# Mutating a minibinder against a Williamsia HTH marR-type protein

The target is an HTH marR-type domain-containing protein from an unclassified Williamsia, possibly just one domain of it.

Target sequence: MMMTQAYGDGESTPDLTSFGLLVKDIHHLSVRRADPLVTRIGLTFAQFNLLKAISRQPGITGADLAVVTLATPQAVAQLSARIEETGYIRREQLKGRSIGHYVTDSGSKVLAEGHELMWSVHQKTLSVLTEQEKVELVSMLGRLRAKLIEDLE

Starting binder: GVIIIRGFLNEEKDGEKLLLIELFIYYKNEKGENASLEVIIDNNGVYFLFKPKDEEAKKIARILKERFEELKKVKSEEELDKLLEEIKKEIES

The predicted pose of the binder on its target:
Amino acid sequence: MMMTQAYGDGESTPDLTSFGLLVKDIHHLSVRRADPLVTRIGLTFAQFNLLKAISRQPGITGADLAVVTLATPQAVAQLSARIEETGYIRREQLKGRSIGHYVTDSGSKVLAEGHELMWSVHQKTLSVLTEQEKVELVSMLGRLRAKLIEDLE
Amino acid sequence: GVIIIRGFLNEEKDGEKLLLIELFIYYKNEKGENASLEVIIDNNGVYFLFKPKDEEAKKIARILKERFEELKKVKSEEELDKLLEEIKKEIES
């Protein structure tokens, strides 16, 4: 009952509302741990996340970036402009009013460095779990992600 | 060049093998654009977190699937790294 003591009051019943809070807190705390490490390679976590999304789909528009990163179009525009200033992406006017985003060679290198750092962060965060529990957790999270993506269709 | 960043979890307990390999693959696609793939490999198969869309990504996916039985049998980080180097050369050829 270690989780019950972490939440305070003595009358604690497991329920599904704790799922949302736990996911939010784990994400927020993981970002907080990762951000100073990514800063050493010249990026914020938000910039790193945007750079990853562009590398997955070269030429992606700002509108599609907003969708896949779950960010506002305004946030994407601001982050993109800052990352372009560092030389890690370039932006190109596409047909119509769309702007395509592309990772530069230096951006690809810094992205690979950032992923190596993120692996170390995840290993530390997950160290409270056995190897079996880590594998089971990733499997369960993958199934949850697949369900949520399916529901958006 | 191709850059592969990997994470590796491998545990054998009571005759049961637990495998998790995560690959982040950075490459240039057929248009010369910098792109990436994110791959999970477990005991059951090769899974792409985002669908391979360009022709180079589809080639990489095919190579990984063809090599799945070798990847599944890897027992150490050293064996994995040797196999990934072979895969990298195959992708680049």

Every structure here, and every gain, loss or lack of change, is a computed estimate rather than a measurement.

## 1. Ile5Leu + Glu38Asp

Ile5Leu + Glu38Asp is predicted to be advantageous and becomes the reference for further mutations. On the binder's first strand, Leu5 keeps isoleucine's contacts with the target's helical Ala112 and Glu116 and adds His115. On the third strand, the shorter Asp38 retains the salt bridge to target Arg56 and gains one to Lys52, which also forms a hydrogen bond with binder Tyr26. Either mutation could account for the gain.

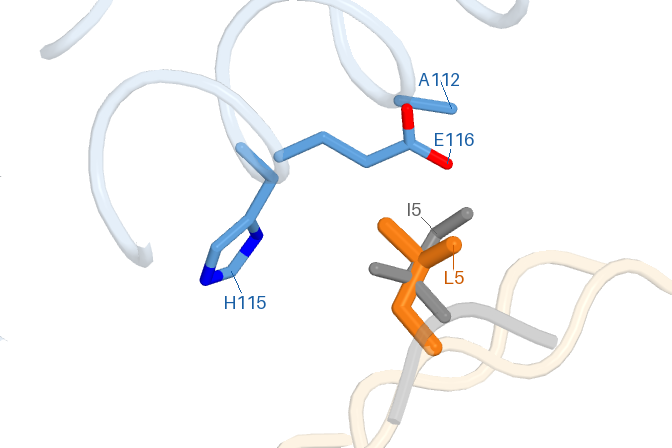
Ile5Leu beside target Ala112, His115 and Glu116, with the old side chain gray, the new one orange and target residues blue. These views use one predicted model apiece and draw its polar contacts as dashes; the description keeps to bonds found in a majority of the models.

## 2. Leu49Gln

With Leu49Gln the modelled interface deteriorates sharply, so leucine stays. The backbone of this binder loop residue hydrogen-bonds to target Arg145 in the reference. The variant cannot be placed reliably on the target, which leaves no contacts to explain the drop.

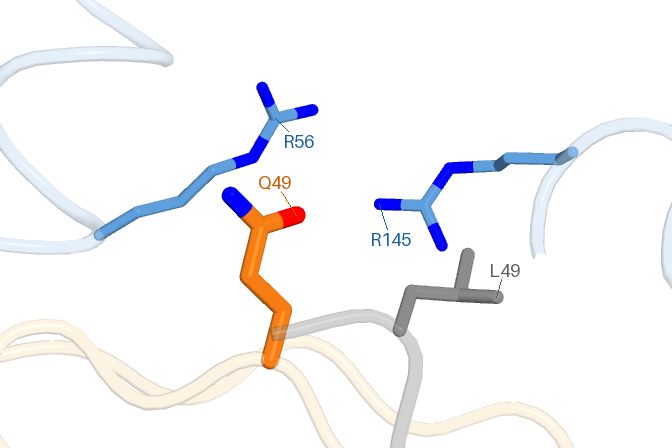
Leu49Gln, overlaid on the earlier design's pose, with target Arg56 and Arg145.

## 3. Phe50His

Phe50His is predicted to be tolerated, leaving the reference unchanged. Both rings lie against target Arg56 from the binder's loop, and binder Lys13 picks up a contact with target Gln132. Arginine's flat guanidinium group can pair with many ring types, which may be why a more polar one serves.

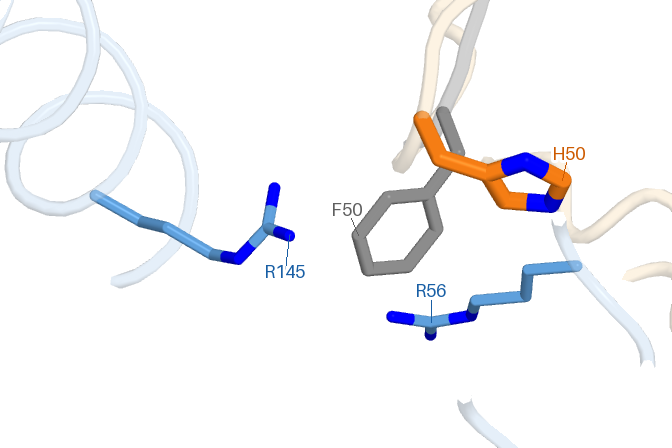
Phe50His with target Arg56 and Arg145.

## 4. Lys13Glu

The predicted effect of Lys13Glu is neutral, and it is not kept. Either residue on the binder's first strand only grazes target Gln132, so the charge probably matters little here. Binder Leu9 loses contact with target Val135 at no evident cost.

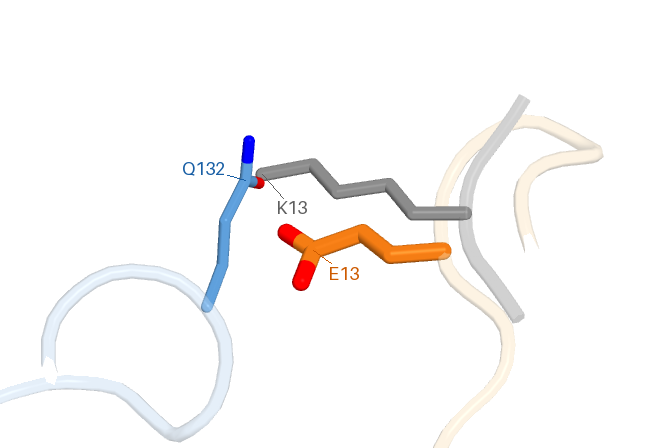
Lys13Glu near target Gln132.

## 5. Glu22Asp + Phe50Gly

Glu22Asp + Phe50Gly is a poorer predicted binder and is dropped. Binder position 22, on the second strand, merely trades a faint contact with target Val138 for one with Trp119. Gly50 has no side chain to cover target Arg56 and makes no stable contact. The missing ring is the likelier cause, though the pair does not isolate it.

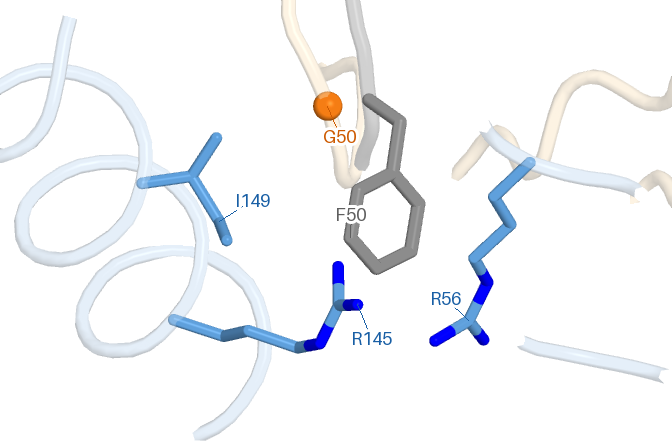
Phe50Gly with target Arg56, Arg145 and Ile149.

## 6. Asn34Glu

Asn34Glu is predicted to be severely damaging and is discarded. Asn34, on the binder's third strand, hydrogen-bonds to the backbone of target Val103 and Thr104, and to Asp105. Glutamate still touches target Val103 and Ser108 and forms a hydrogen bond to the serine, but it loses the original bonds and brings a negative charge close to Asp105. The bond from binder Tyr26 to target Lys52 also goes.

An amide can both donate and accept hydrogen bonds, whereas a carboxylate only accepts. That difference, together with charge repulsion, plausibly explains the loss.

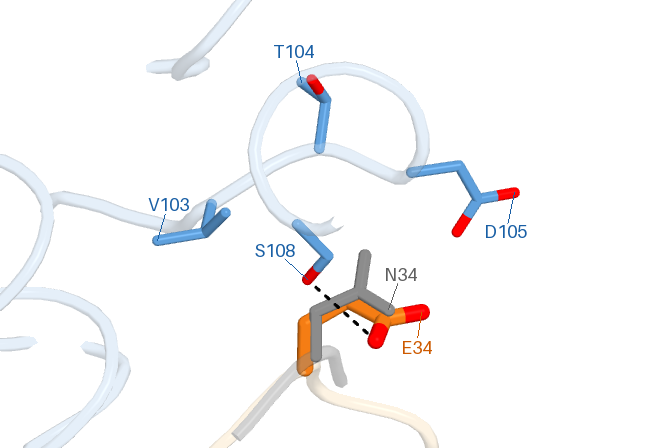
Asn34Glu with target Val103, Thr104, Asp105 and Ser108.

## 7. Glu33Asp

Glu33Asp comes out level by the score and is not adopted. This third-strand binder residue stays against target Pro58 and Tyr102, and aspartate adds a salt bridge to target Arg90. An extra ion pair need not help, perhaps because it competes with water for both charges.

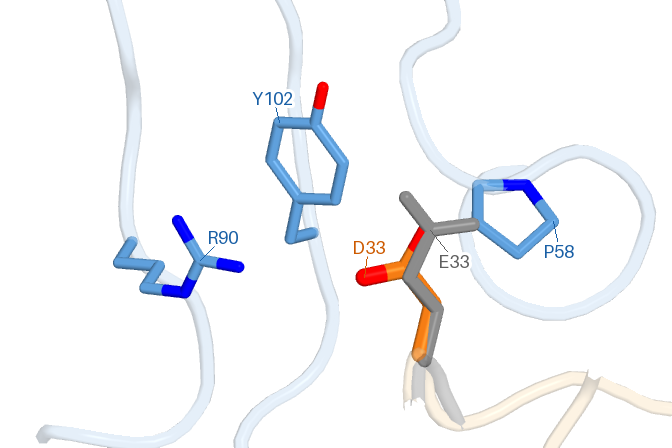
Glu33Asp with target Pro58, Arg90 and Tyr102.

## 8. Ala35Leu

For Ala35Leu the predicted effect is negative, so the reference keeps alanine. Both side chains reach from the binder's third strand to Pro58 in a target loop. Leucine finds no new partner and may be too bulky for this spot, although the contacts alone do not show why it fares worse.

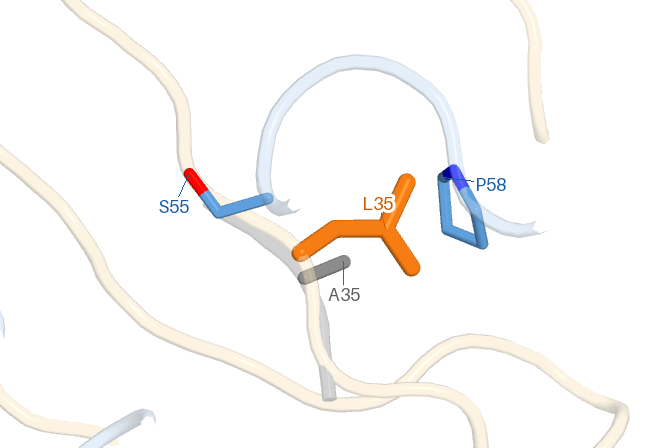
Ala35Leu with target Ser55 and Pro58.

## 9. Asn34His + Ser36Leu

Asn34His + Ser36Leu is inferior by the score and is set aside. Binder His34 touches target Val103, Thr104, Asp105 and Ser108 and still hydrogen-bonds to Asp105, but loses the bonds to the target backbone. Binder Leu36 keeps the backbone-to-backbone bond with target Ser55 and rests against it, yet cannot replace serine's hydroxyl bond. Target Lys52 also loses its links to binder Tyr26 and Asp38.

Nonpolar contact seems a poor substitute for these polar interactions, but the blame cannot be divided between the mutations.

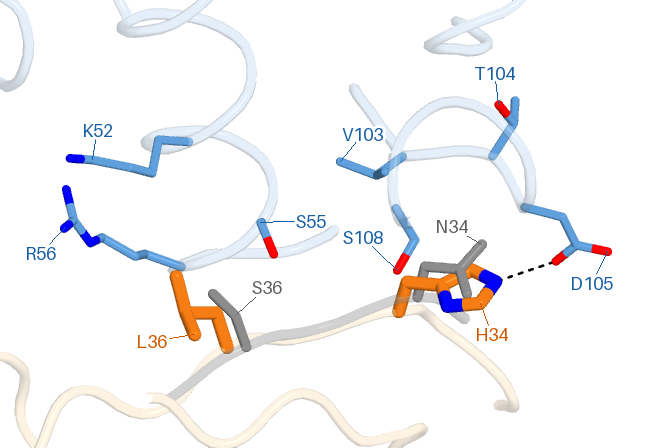
Asn34His + Ser36Leu with target Lys52, Ser55, Arg56, Val103, Thr104, Asp105 and Ser108.

## 10. Gly7Met

Gly7Met leaves the modelled interface about as good as before and is not retained. Glycine on the binder's first strand hardly reaches target Trp119, while methionine settles against it. Binder Asn34 meanwhile loses contact with target Ser108. Covering more of the tryptophan brings no net gain here.

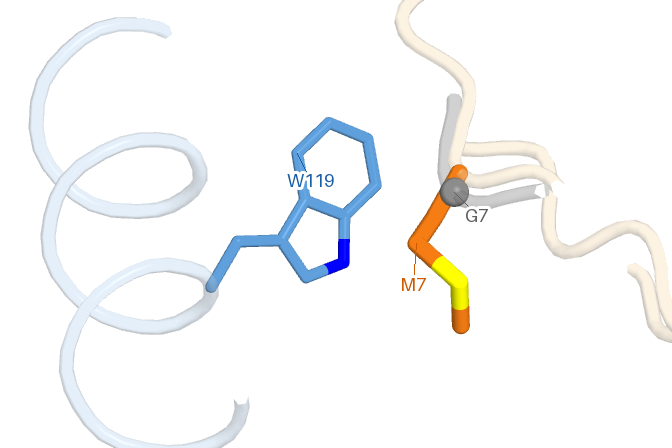
Gly7Met with target Trp119.

## 11. Phe50Trp

Phe50Trp is an equally good predicted binder, and phenylalanine remains. The larger ring keeps the binder loop's contact with target Arg56 and extends to Arg145 and Ile149. Taken with histidine, this suggests that a ring against Arg56 is sufficient and extra reach adds little.

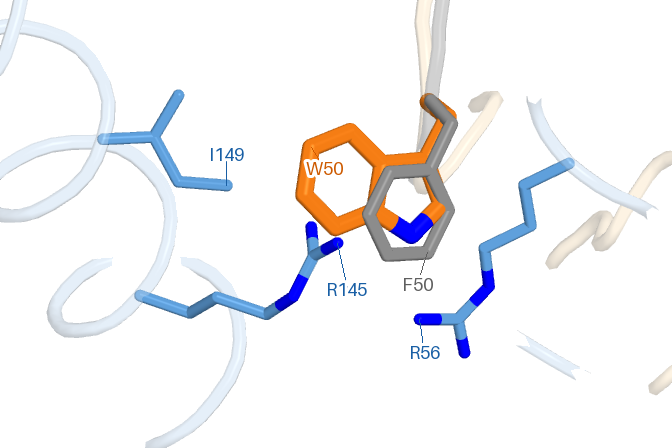
Phe50Trp with target Arg56, Arg145 and Ile149.

## 12. Leu9Ile

The modelled interface improves with Leu9Ile, making this the new reference. Isoleucine keeps the contacts with the target's helical Lys134 and Val135 and adds Glu131. On the neighbouring strand, binder Leu18 now reaches target Glu131 and Val135 too. Beta-branched residues suit strands, so isoleucine may steady the first strand while fitting this patch more closely.

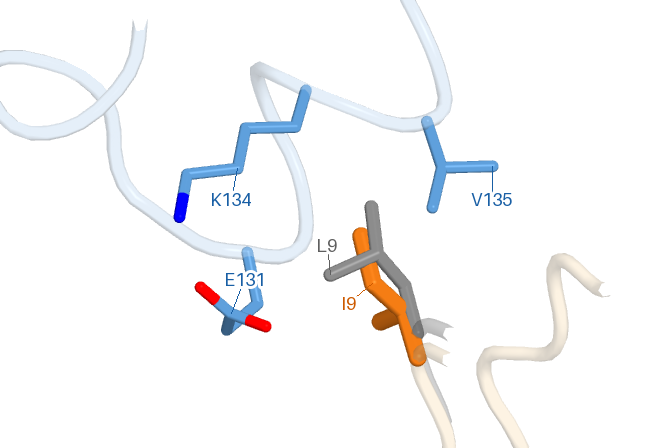
Leu9Ile with target Glu131, Lys134 and Val135.

## 13. Glu33Trp + Leu49Gln

Glu33Trp + Leu49Gln is predicted to be damaging and is not carried forward. Binder Trp33 touches target Pro58 and Tyr102 just as glutamate does, and binder Gln49 preserves the backbone hydrogen bond to target Arg145, so the contacts offer no explanation. Glutamine's larger loss in design 2 makes it the suspect, perhaps because leucine supports the loop's shape, but tryptophan's share is unknown.

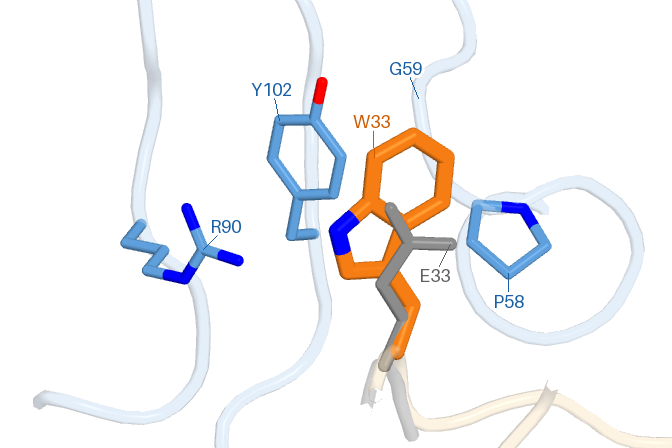
Glu33Trp with target Pro58, Gly59, Arg90 and Tyr102.

## 14. Leu19Met

Leu19Met has no clear predicted effect, so the reference stands. Both hydrophobic residues, on the binder's second strand, only skim target Val135. Binder Leu5 and Leu18 lose contact with target Glu116 and Glu131 respectively, suggesting that those contacts are marginal.

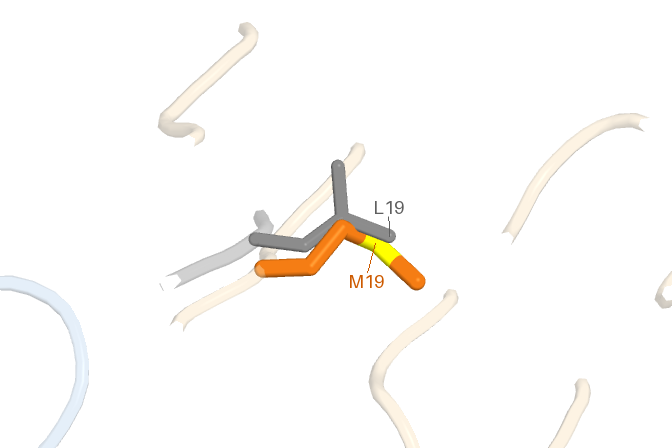
Leu19Met, with no target residue close enough to be drawn.

## 15. Tyr26Leu

Tyr26Leu is superior by the score and takes over as the reference. Tyrosine on the binder's second strand touches the target's helical Leu111, Ala112 and His115 and hydrogen-bonds to the histidine. Leucine gives up His115 entirely but keeps the nonpolar pair.

Nearby, binder Phe24 gains contacts with target Lys52 and Leu111, and farther off binder Leu49 closes against target Arg145. The smaller side chain probably lets the sheet sit more snugly, outweighing the lost hydrogen bond.

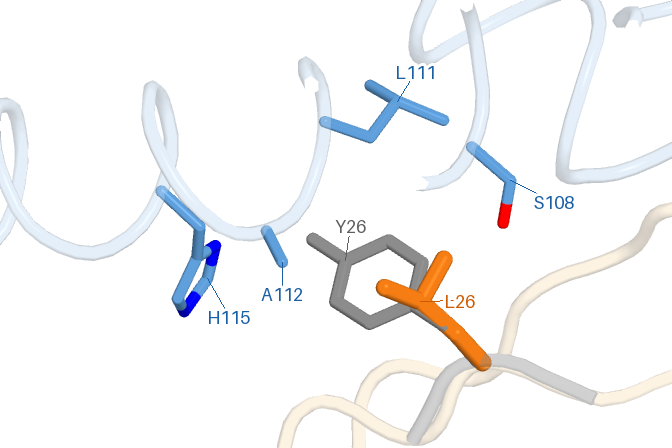
Tyr26Leu with target Ser108, Leu111, Ala112 and His115.

## 16. Arg6Ser + Leu26Phe

The predicted effect of Arg6Ser + Leu26Phe is negative, and neither is kept. On the binder's first strand, Ser6 loses arginine's slight contact with target Trp119. Binder Phe26 still meets target Leu111 and Ala112, but binder Phe24 loses Lys52 and Leu111, and the salt bridge from binder Asp38 to target Lys52 breaks. Restoring a ring reverses Phe24's gains from design 15, which fits a crowding explanation, although Arg6Ser may contribute.

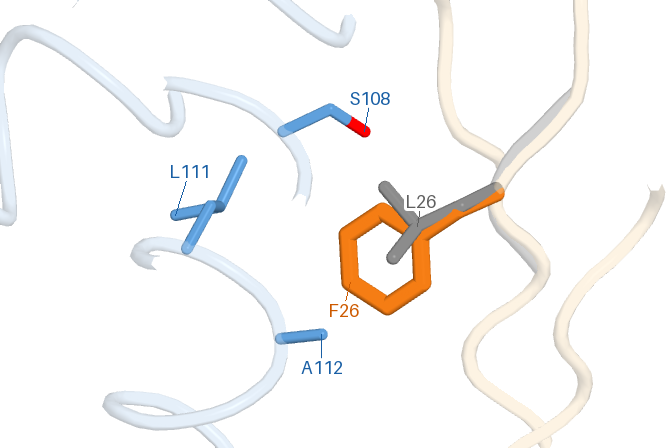
Leu26Phe with target Ser108, Leu111 and Ala112.

## 17. Leu5Met

Leu5Met is predicted to be tolerated without benefit, so leucine stays. Binder Leu5 in the current reference touches target Ala112, His115 and Trp119, and methionine exchanges Trp119 for Glu116. This helix face appears to accept either medium-sized hydrophobic side chain.

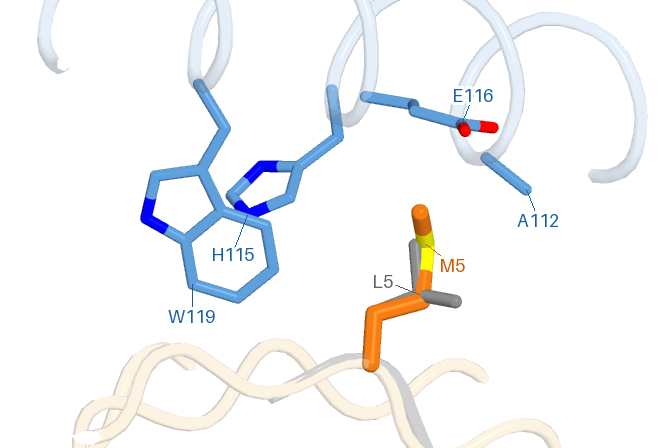
Leu5Met with target Ala112, His115, Glu116 and Trp119.

## What this target wants from a binder

The best design overall is design 15, carrying Ile5Leu + Leu9Ile + Tyr26Leu + Glu38Asp. It is a far better predicted binder than the start, with a confidently modelled interface.

Final binder: GVIILRGFINEEKDGEKLLLIELFILYKNEKGENASLDVIIDNNGVYFLFKPKDEEAKKIARILKERFEELKKVKSEEELDKLLEEIKKEIES

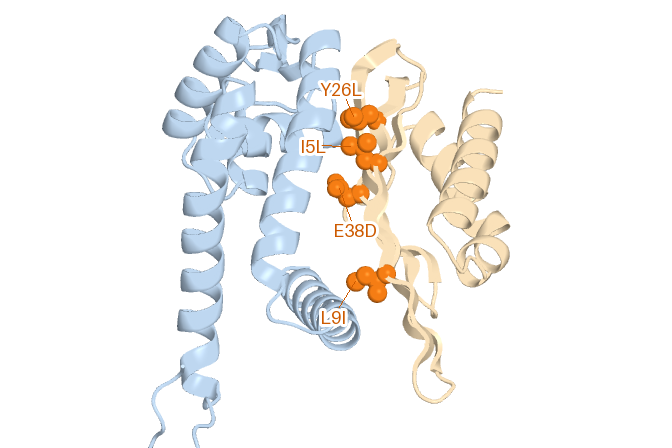
The final complex, with the target pale blue, the binder pale orange and side chains that differ from the start as orange spheres.

The predictions favor moderately sized hydrophobic side chains against the target's helices. Binder Leu5, Phe24 and Leu26 cover the face formed by target Leu111, Ala112, His115 and Trp119, with leucine preferred to tyrosine at 26. Binder Ile9, Leu18 and Leu20 cover the target patch from Glu131 to Val138.

Along the binder's third strand, they favor well-matched polar groups: Asn34 for the target's Val103 and Thr104 backbone and Asp105, Ser36 for target Ser55, and Asp38 for target Lys52 and Arg56. Binder Lys28 also pairs with target Asp105, though it is never varied. In the binder loop, they favor Leu49 beside target Arg145 and an aromatic ring at 50 against target Arg56.

The clearest things to avoid in these models are glutamate at binder position 34, glutamine at 49 and leucine in place of the small Ala35. Phenylalanine at 26, leucine at 36 and glycine at 50 are suspect too, but appear only in paired mutations. Extra contacts from binder positions 7, 33 and 50 bring no predicted gain.